Client: Which surface of the target does my nanobody cover? The target is Copper-transporting ATPase 1 isoform X2 from Brachionus, possibly just one domain of it.

Target sequence: MSETTLKVNIEGMTCGSCSYKIECEVGDLPGVKEAKVDLAAKTGTFTYDTSSATGPAQILAKINELDFKASQV

Starting nanobody: QVQLVESGGGSVQAGGSLRLSCAASGVTIFDAPMGWFRQAPGKQREFVAAIIDPEAGWYYADSVKGRFTITRDNAKNTMYLQMDSLKPEDTAVYYCNASGGDGTTPHSPYWGQGTQVTVSS

Here is the predicted structure of the unmutated complex.
């Protein structure tokens, strides 16, 4: 079992609550161990268990579902 | 360990008011971003309100602005959501959330079990 980190560019974050929303919703996905969003840099860093059902596609999809634009760095 | 316990939910007629409480243990709510989300049957969980930074960061979803007020009571380690002018579309299970919990890993979310709010027309 191992953890890895996905780095993501996130566009459309126009308010202070945007990072909180992403951190909470992505952090609740199965196997996500840490969700950290930097509003100023427009990036997110998500640590997840590679044996879980959650991977890069699921993380990007969750962020897009919140009406932000996510792309893998 | 972090525990969040919601209370104050119930049934109320449209135009009524409820106050939800989120009692925290294992975390000092003063230092952590905290907030409320809600989920109606068949819908995605949606953001309601948050206190992210005590000096700068009080936020509300557009659908609840002017009707809901989030506050904290640091002496009781409890966050509140005052809900006024309730509408049937506010019917949902309301969850409180804390990020970071014990002050060491601030980006690991903790969720309560939820409290039901039902607004009848």
């Amino acid at each position: 079992m191992s953890e890895t980190t996905l780095k993501v560019n996130i566009e459309g974050m126009t308010c202070g609550s945007c990072s909180y929303k992403i951190e909470c919703e992505v952090g609740d996905l199965p196997g996500v161990k840490e969700a950290k969003v930097d509003l100023a840099a427009k990036t997110g860093t998500f640590t997840y268990d590679t044996s879980s059902a959650t991977g890069p596609a699921q993380i990007l999809a969750k962020i897009n579902e919140l009406d932000f634009k996510a792309s893998q760095v | 360990q972090v525990q969040l316990v919601e209370s104050g939910g119930g049934s109320v007629q449209a135009g009524g008011s409820l106050r939800l409480s989120c009692a925290a243990s294992g975390v000092t709510i003063f230092d952590a971003p905290m907030g409320w989300f809600r989920q109606a049957p068949g819908k995605q969980r949606e953001f309601v309100a948050a206190i992210i930074d005590p000096e700068a960061g009080w936020y509300y979803a557009d659908s609840v602005k002017g009707r809901f007020t989030i506050t904290r009571d640091n002496a009781k380690n409890t966050m509140y959501l005052q809900m006024d002018s309730l509408k049937p579309e506010d019917t949902a299970v309301y969850y409180c959330n804390a990020s970071g919990g014990d002050g060491t890993t601030p980006h690991s979310p903790y969720w309560g079990q939820g409290t039901q709010v039902t607004v009848s027309s």

Consultant: It covers a helical face running from the target's Ser17 to Asp28, including Tyr20, Cys24 and several acidic residues, and reaches Glu65 on another helix. Both CDR and framework residues make contact. Numbering is sequential along each chain, with no antibody scheme. All structures and binding outcomes here are computed, and none has been measured. Each variant is compared with its parent, the best design so far.

Client: What happens with G35R, I52T and S99T?

Consultant: That variant comes out behind in the prediction. In the parent, the backbone of Gly35 in CDR1 hydrogen-bonds to the target's Tyr20, Ile52 in CDR2 rests against Ser17 and Tyr20, and Ser99 in CDR3 has no steady contact. The variant has no reliable pose, so crowding by arginine is only a guess.

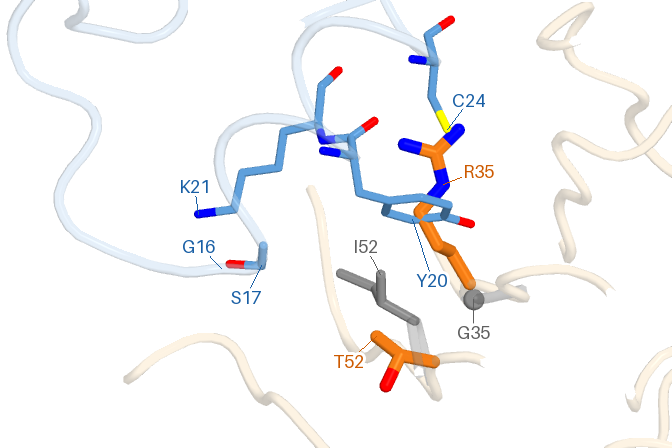
I52T and G35R laid onto the parent's pose near the target's Ser17 and Tyr20, with old side chains gray, new ones orange and target residues blue. Throughout, dashed lines are the polar contacts of just the one model drawn; the text counts only contacts that most of the models share.

Client: And G35R with N97D and S108K?

Consultant: It is predicted to bind more weakly, again with an uncertain pose. The parent's Asn97 hydrogen-bonds to the target's Tyr20 and touches Cys24, while Ser108 only grazes Lys33. Aspartate would bring negative charge to an acidic helix, but the three mutations cannot be separated.

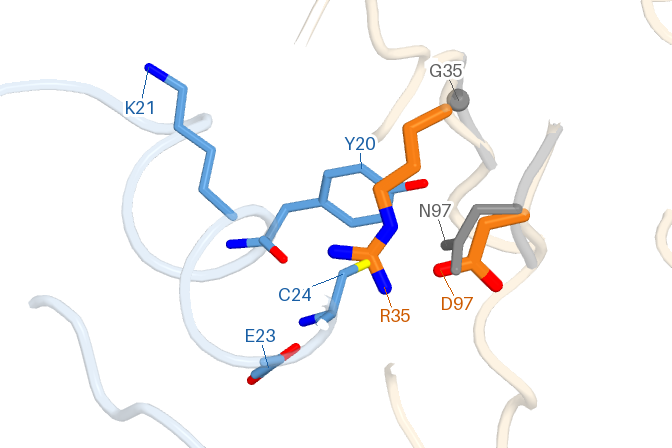
G35R and N97D laid onto the parent's pose beside the target's Tyr20 and Cys24.

Client: What about P33D with S99K?

Consultant: The predicted effect is positive, and this becomes the parent. Lys99 lies along the target's Tyr20, Glu23 and Cys24 and forms a salt bridge with Glu23, where serine had no lasting contact. Asp33 keeps proline's contact with Tyr20 and adds a backbone hydrogen bond to it. Lysine's length and charge seem to suit this spot, though either mutation could contribute.

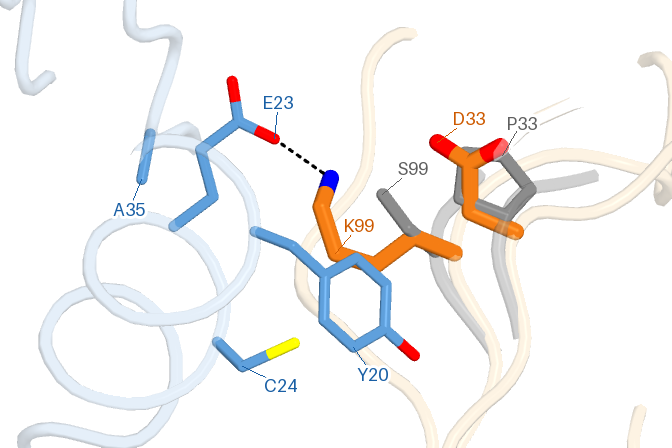
S99K and P33D with the target's Tyr20, Glu23 and Cys24.

Client: How do A98Y and S108A fare?

Consultant: Predicted binding is essentially unchanged, so the parent stays. Ala98 hardly reaches the target's Tyr20, and tyrosine finds no steady partner. Ala108 gives up the hydrogen bond that serine makes in this parent to the backbone of the target's Val32, which suggests that bond is dispensable.

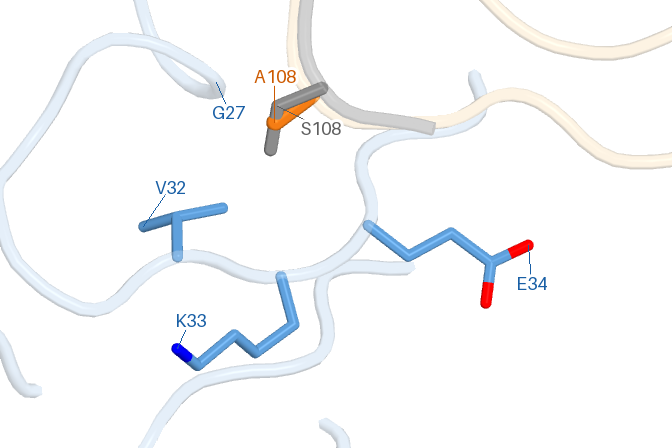
S108A near the target's Val32 and Lys33.

Client: And Y59T with S108D?

Consultant: This is expected to be a weaker binder. Tyr59 in CDR2 covers the target's Gly16 and Ser17, whereas the shorter threonine reaches only Ser17. Asp108 loses the bond to Val32 and merely brushes Lys33. Since alanine lost that bond without a net cost, reduced coverage or the new charge seems the likelier cause.

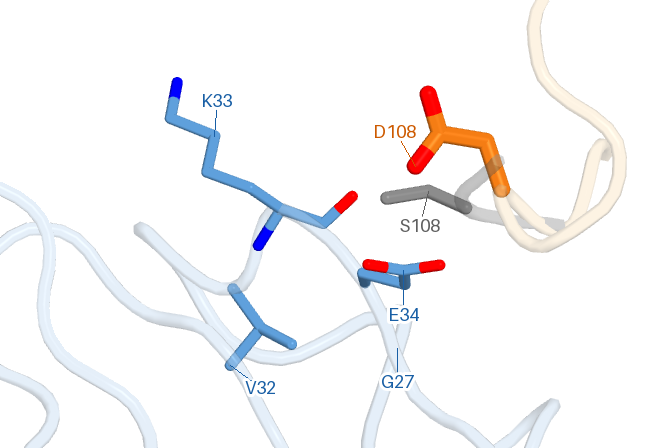
S108D beside the target's Val32 and Lys33.

Client: What does N97V do alone?

Consultant: It comes out ahead in the prediction and is carried forward. Asparagine's side chain hydrogen-bonded to the target's Tyr20. Valine bonds to Tyr20 through its backbone and settles against Cys24, and the framework's Phe47 regains contact with Tyr20. A compact nonpolar side chain apparently suits the cysteine's neighbourhood.

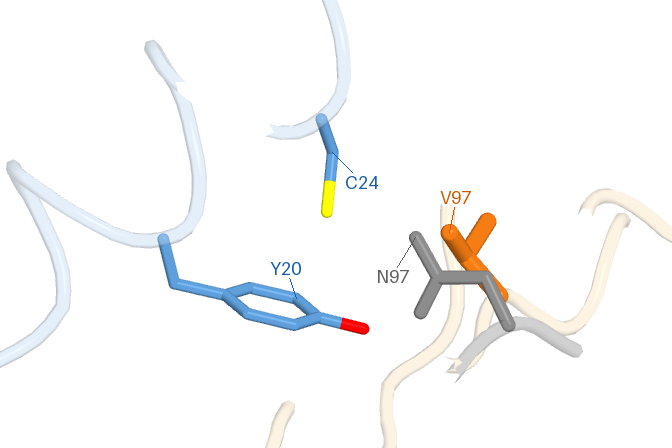
N97V with the target's Tyr20 and Cys24.

Client: What about I52N and P109R?

Consultant: The predicted effect is strongly negative. The parent's Ile52 lies against the target's Ser17 and Tyr20, and Pro109 in CDR3 against Cys24 and Gly27. No dependable pose emerges for the variant. Lost hydrophobic contact at 52 and excess bulk at 109 are both plausible.

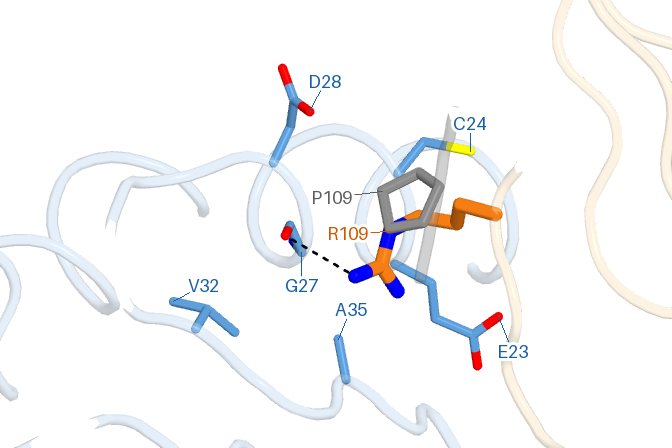
P109R near the target's Cys24, Gly27 and Asp28.

Client: And P109Y by itself?

Consultant: It is predicted to bind more weakly. Tyrosine hydrogen-bonds to the target's Glu23 and touches Glu23 and Cys24, but abandons proline's contact with Gly27. The framework's Gln44 also stops leaning on the target's Glu65. A large ring probably cannot nestle where glycine lets the binder approach the helix closely.

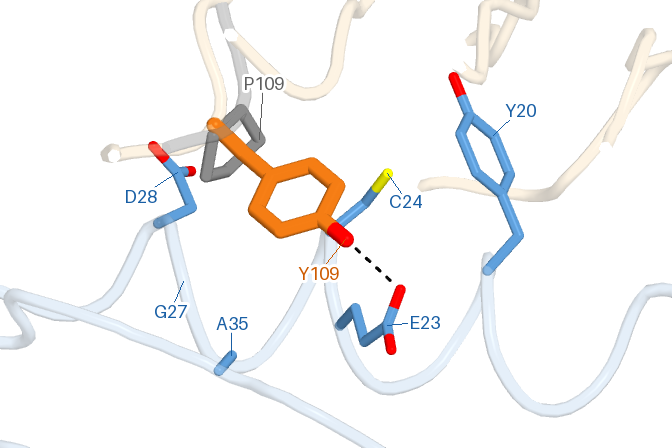
P109Y with the target's Glu23, Cys24 and Gly27.

Client: How about K99P with S108A?

Consultant: That pair comes out behind in the prediction. Pro99 touches only the target's Tyr20, losing lysine's salt bridge to Glu23 and its contact with Cys24. Position 108 is marginal before and after, and S108A appeared in a neutral variant, so I suspect the loss of lysine.

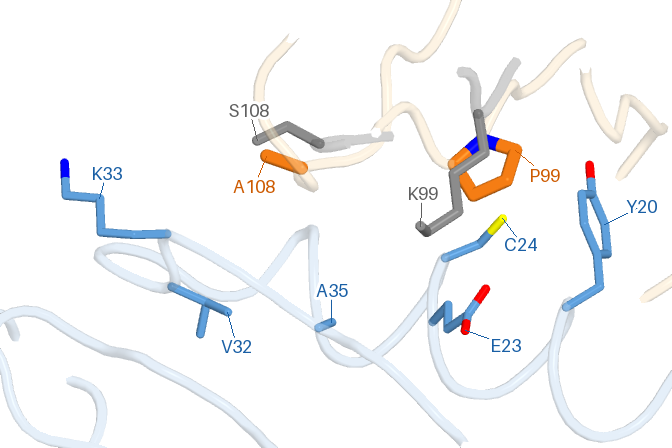
K99P and S108A near the target's Tyr20, Glu23, Val32 and Lys33.

Client: What happens with D53A, P106H and S108G?

Consultant: The variant is expected to be a stronger binder and becomes the parent. None of the new residues holds a steady contact, although Pro106 used to touch the target's Glu34 and Ser108 grazed Lys33. Elsewhere, the binder's Lys99 regains Tyr20 and hydrogen-bonds to the backbone of Ala35. CDR3 may settle differently, or removing Asp53 may ease repulsion from an acidic surface, but no mutation is isolated.

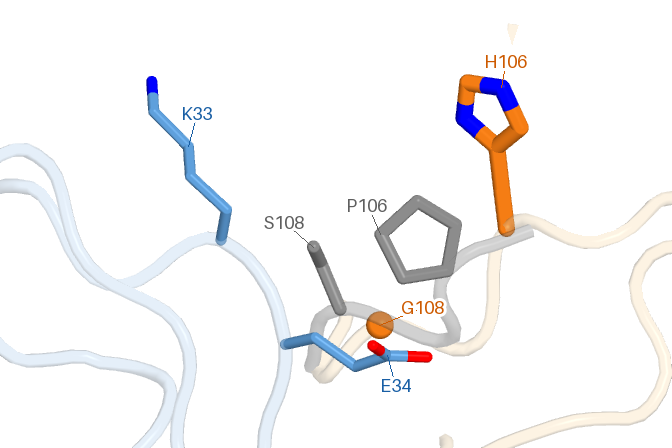
S108G and P106H near the target's Lys33 and Glu34.

Client: And G35Y, V97P and K99A together?

Consultant: They come out far behind in the prediction, without a trustworthy pose. In the parent, all three positions touch the target's Tyr20. Tyrosine adds bulk there, proline has no backbone NH to offer, and alanine can neither pair with Glu23 nor reach as far as lysine. Any of these could matter.

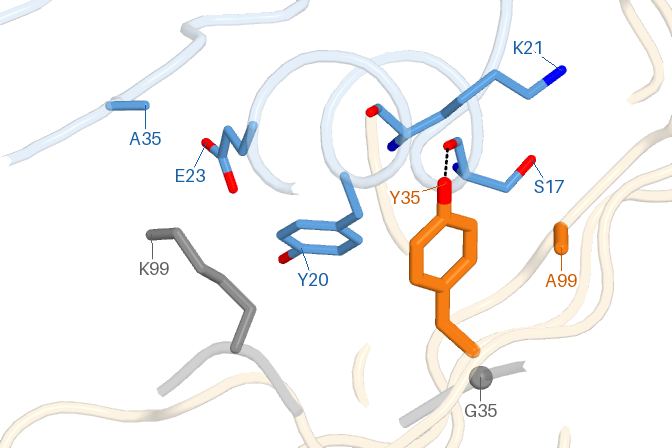
G35Y and K99A with the target's Tyr20, Glu23 and Ala35.

Client: What about M34W and G35M?

Consultant: Predicted binding is much weaker. Met34 scarcely touches the target, and tryptophan makes no steady contact. Met35 reaches the target's Cys24, but glycine's backbone bond to Tyr20 disappears, and the binder's Asp33 and Phe37 lose Tyr20 too. A side chain at 35 may displace that ring, although Trp34 could also disturb the nanobody's core.

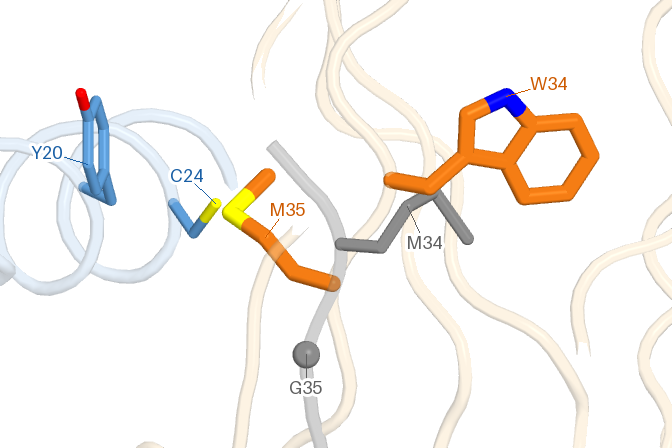
G35M and M34W beside the target's Tyr20 and Cys24.

Client: How do G103S and P109S fare?

Consultant: This variant is predicted to bind more tightly, so both are carried forward. Ser109 keeps proline's contacts with the target's Cys24 and Gly27 and adds hydrogen bonds to the backbone of Cys24, Gly27 and Asp28. The binder's Gly108 now bonds backbone to backbone with Val32, although Lys99 loses its salt bridge. Position 103 has no steady contact either way, so the small, polar Ser109 is the likelier contributor.

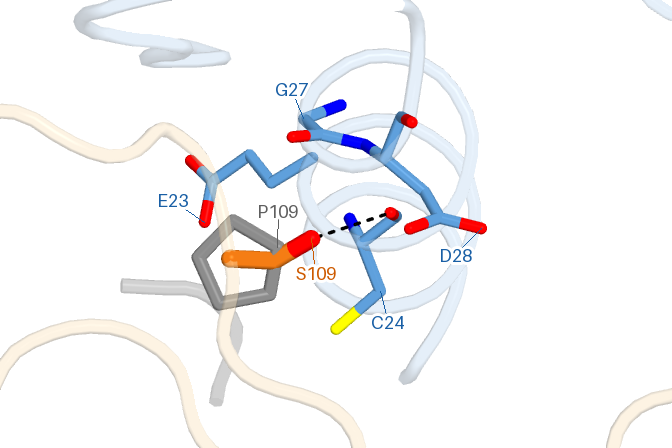
P109S with the target's Cys24, Gly27 and Asp28.

Client: And H107N with S109N?

Consultant: The predicted effect is large and negative. Asn109 still bonds to the backbone of the target's Cys24 and Gly27, but loses Asp28, and the bond from the binder's Gly108 to Val32 goes too. Position 107 just trades one faint contact for another. Asparagine may be too long for serine's niche.

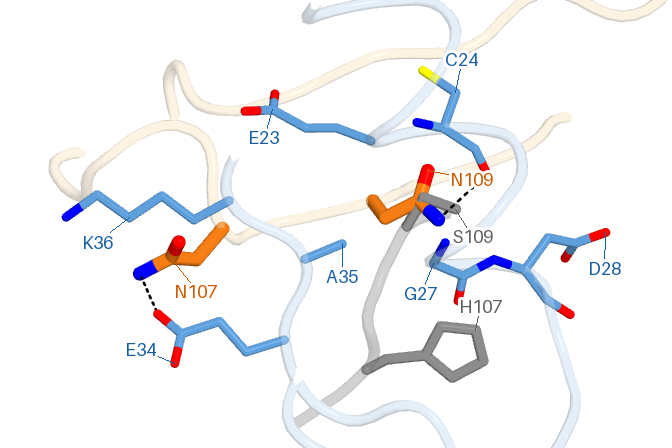
S109N and H107N near the target's Cys24, Gly27, Asp28 and Glu34.

Client: What about A50M and Y59L in CDR2?

Consultant: The pair is expected to make a weaker binder. Met50 touches the target's Tyr20 as alanine did, and Leu59 covers Gly16 and Ser17 as tyrosine did. However, the binder's Ile52 and Lys99 both lose Tyr20, perhaps crowded by methionine. The salt bridge to Glu23 returns, evidently without compensating.

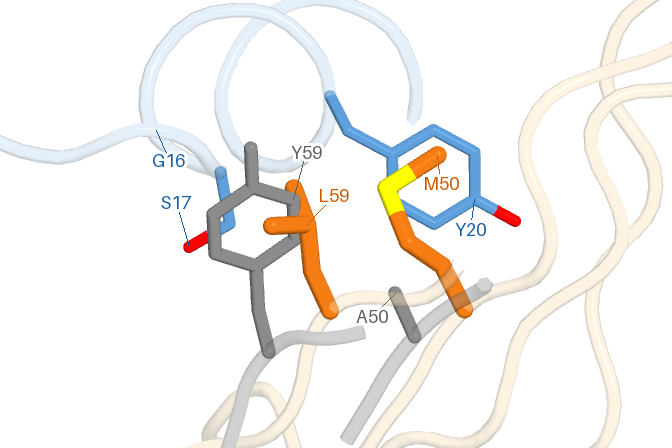
Y59L and A50M with the target's Gly16, Ser17 and Tyr20.

Client: What does D33Y do?

Consultant: It comes out far behind in the prediction. Both residues touch the target's Tyr20, and tyrosine even removes a like-charge pairing with Glu23, so local contacts explain little. Farther off, the binder's Lys99 loses its packing against Ala35, and Gly108 switches its backbone bond from Val32 to Lys33. The ring may be shifting CDR3.

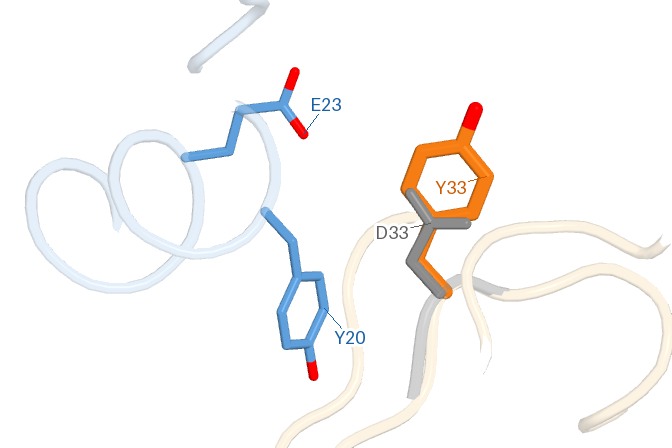
D33Y beside the target's Tyr20 and Glu23.

Client: And S109H?

Consultant: It is predicted to bind much more weakly. Of serine's partners on the target, histidine keeps only Gly27, losing Cys24 and Asp28. The neighbouring bond from Gly108 to the target's Val32 also breaks. As with tyrosine and asparagine, a larger side chain seems to fit poorly here.

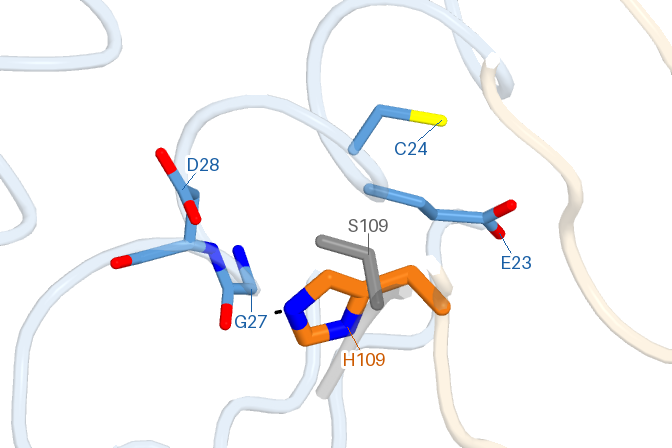
S109H with the target's Cys24, Gly27 and Asp28.

Client: How about I52Y?

Consultant: The predicted effect is negative. Tyrosine keeps isoleucine's contact with the target's Tyr20 and adds a hydrogen bond to the backbone of Gly16, yet the binder's Lys99 loses Tyr20. The extra bond may not repay a disturbed fit around that ring.

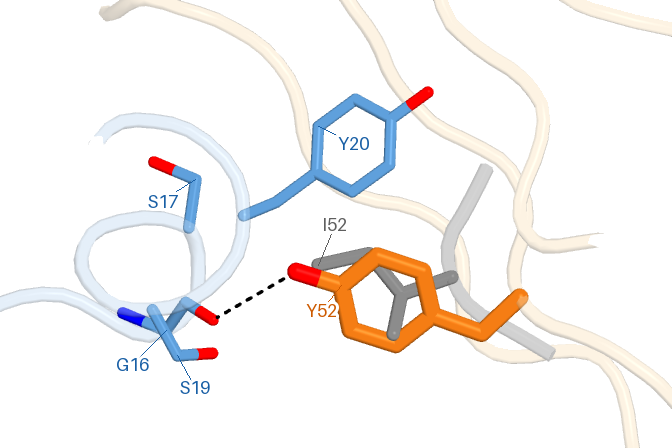
I52Y near the target's Gly16 and Tyr20.

Client: And G35Y with G108S?

Consultant: This is expected to be a far weaker binder, and its pose is unresolved. The parent's glycines both bond through their backbones, Gly35 to the target's Tyr20 and Gly108 to Val32. Earlier parents accommodated Ser108, so the bulky Tyr35 is the stronger suspect.

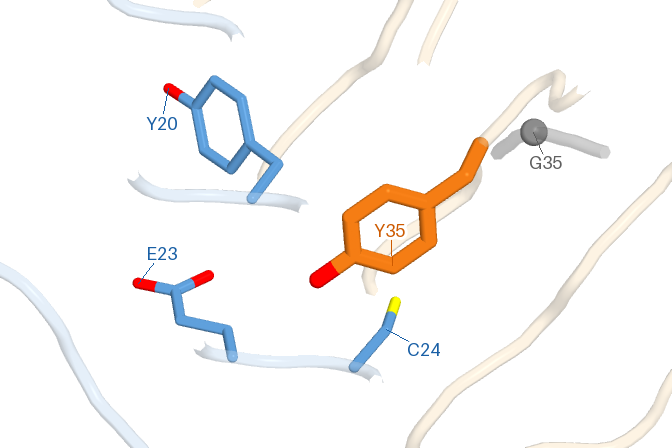
G35Y with the target's Tyr20, Glu23 and Cys24.

Client: Which design is best overall?

Consultant: The one carrying P33D, D53A, N97V, S99K, G103S, P106H, S108G and P109S. It comes out far ahead of the start in the prediction, with a confidently modelled interface.

Its sequence: QVQLVESGGGSVQAGGSLRLSCAASGVTIFDADMGWFRQAPGKQREFVAAIIAPEAGWYYADSVKGRFTITRDNAKNTMYLQMDSLKPEDTAVYYCVAKGGDSTTHHGSYWGQGTQVTVSS

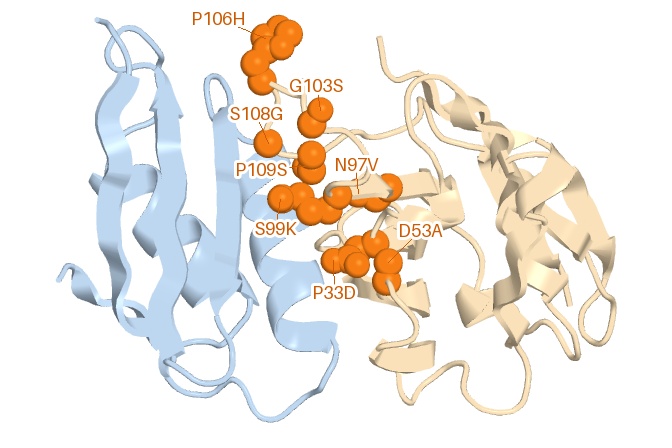
The whole final complex, with the target pale blue, the binder pale orange and side chains that differ from the start as orange spheres.

Client: So what does this target want from a binder?

Consultant: The predictions favor a close fit around the target's Tyr20 and Cys24, using the binder's Asp33, Gly35, Ala50 and Ile52, a compact nonpolar Val97, and a long Lys99 reaching Glu23 and Ala35. They favor a small hydrogen-bonding serine at 109 against the helix backbone, with Gly108 beside the target's Val32 and Tyr59 over Gly16 and Ser17.

The framework supplies Phe37, Phe47 and Trp111 along the helix, Arg45 paired with the target's Glu25 and Asp28, and Gln44 at Glu65, though no variant tests these. Avoid tyrosine at 33 or 52 and large side chains at 109. Be wary of removing Lys99 or replacing Gly35, since every such variant is predicted to bind more weakly, although always in combination with other mutations. An added hydrogen bond seems to help only when the surrounding fit survives.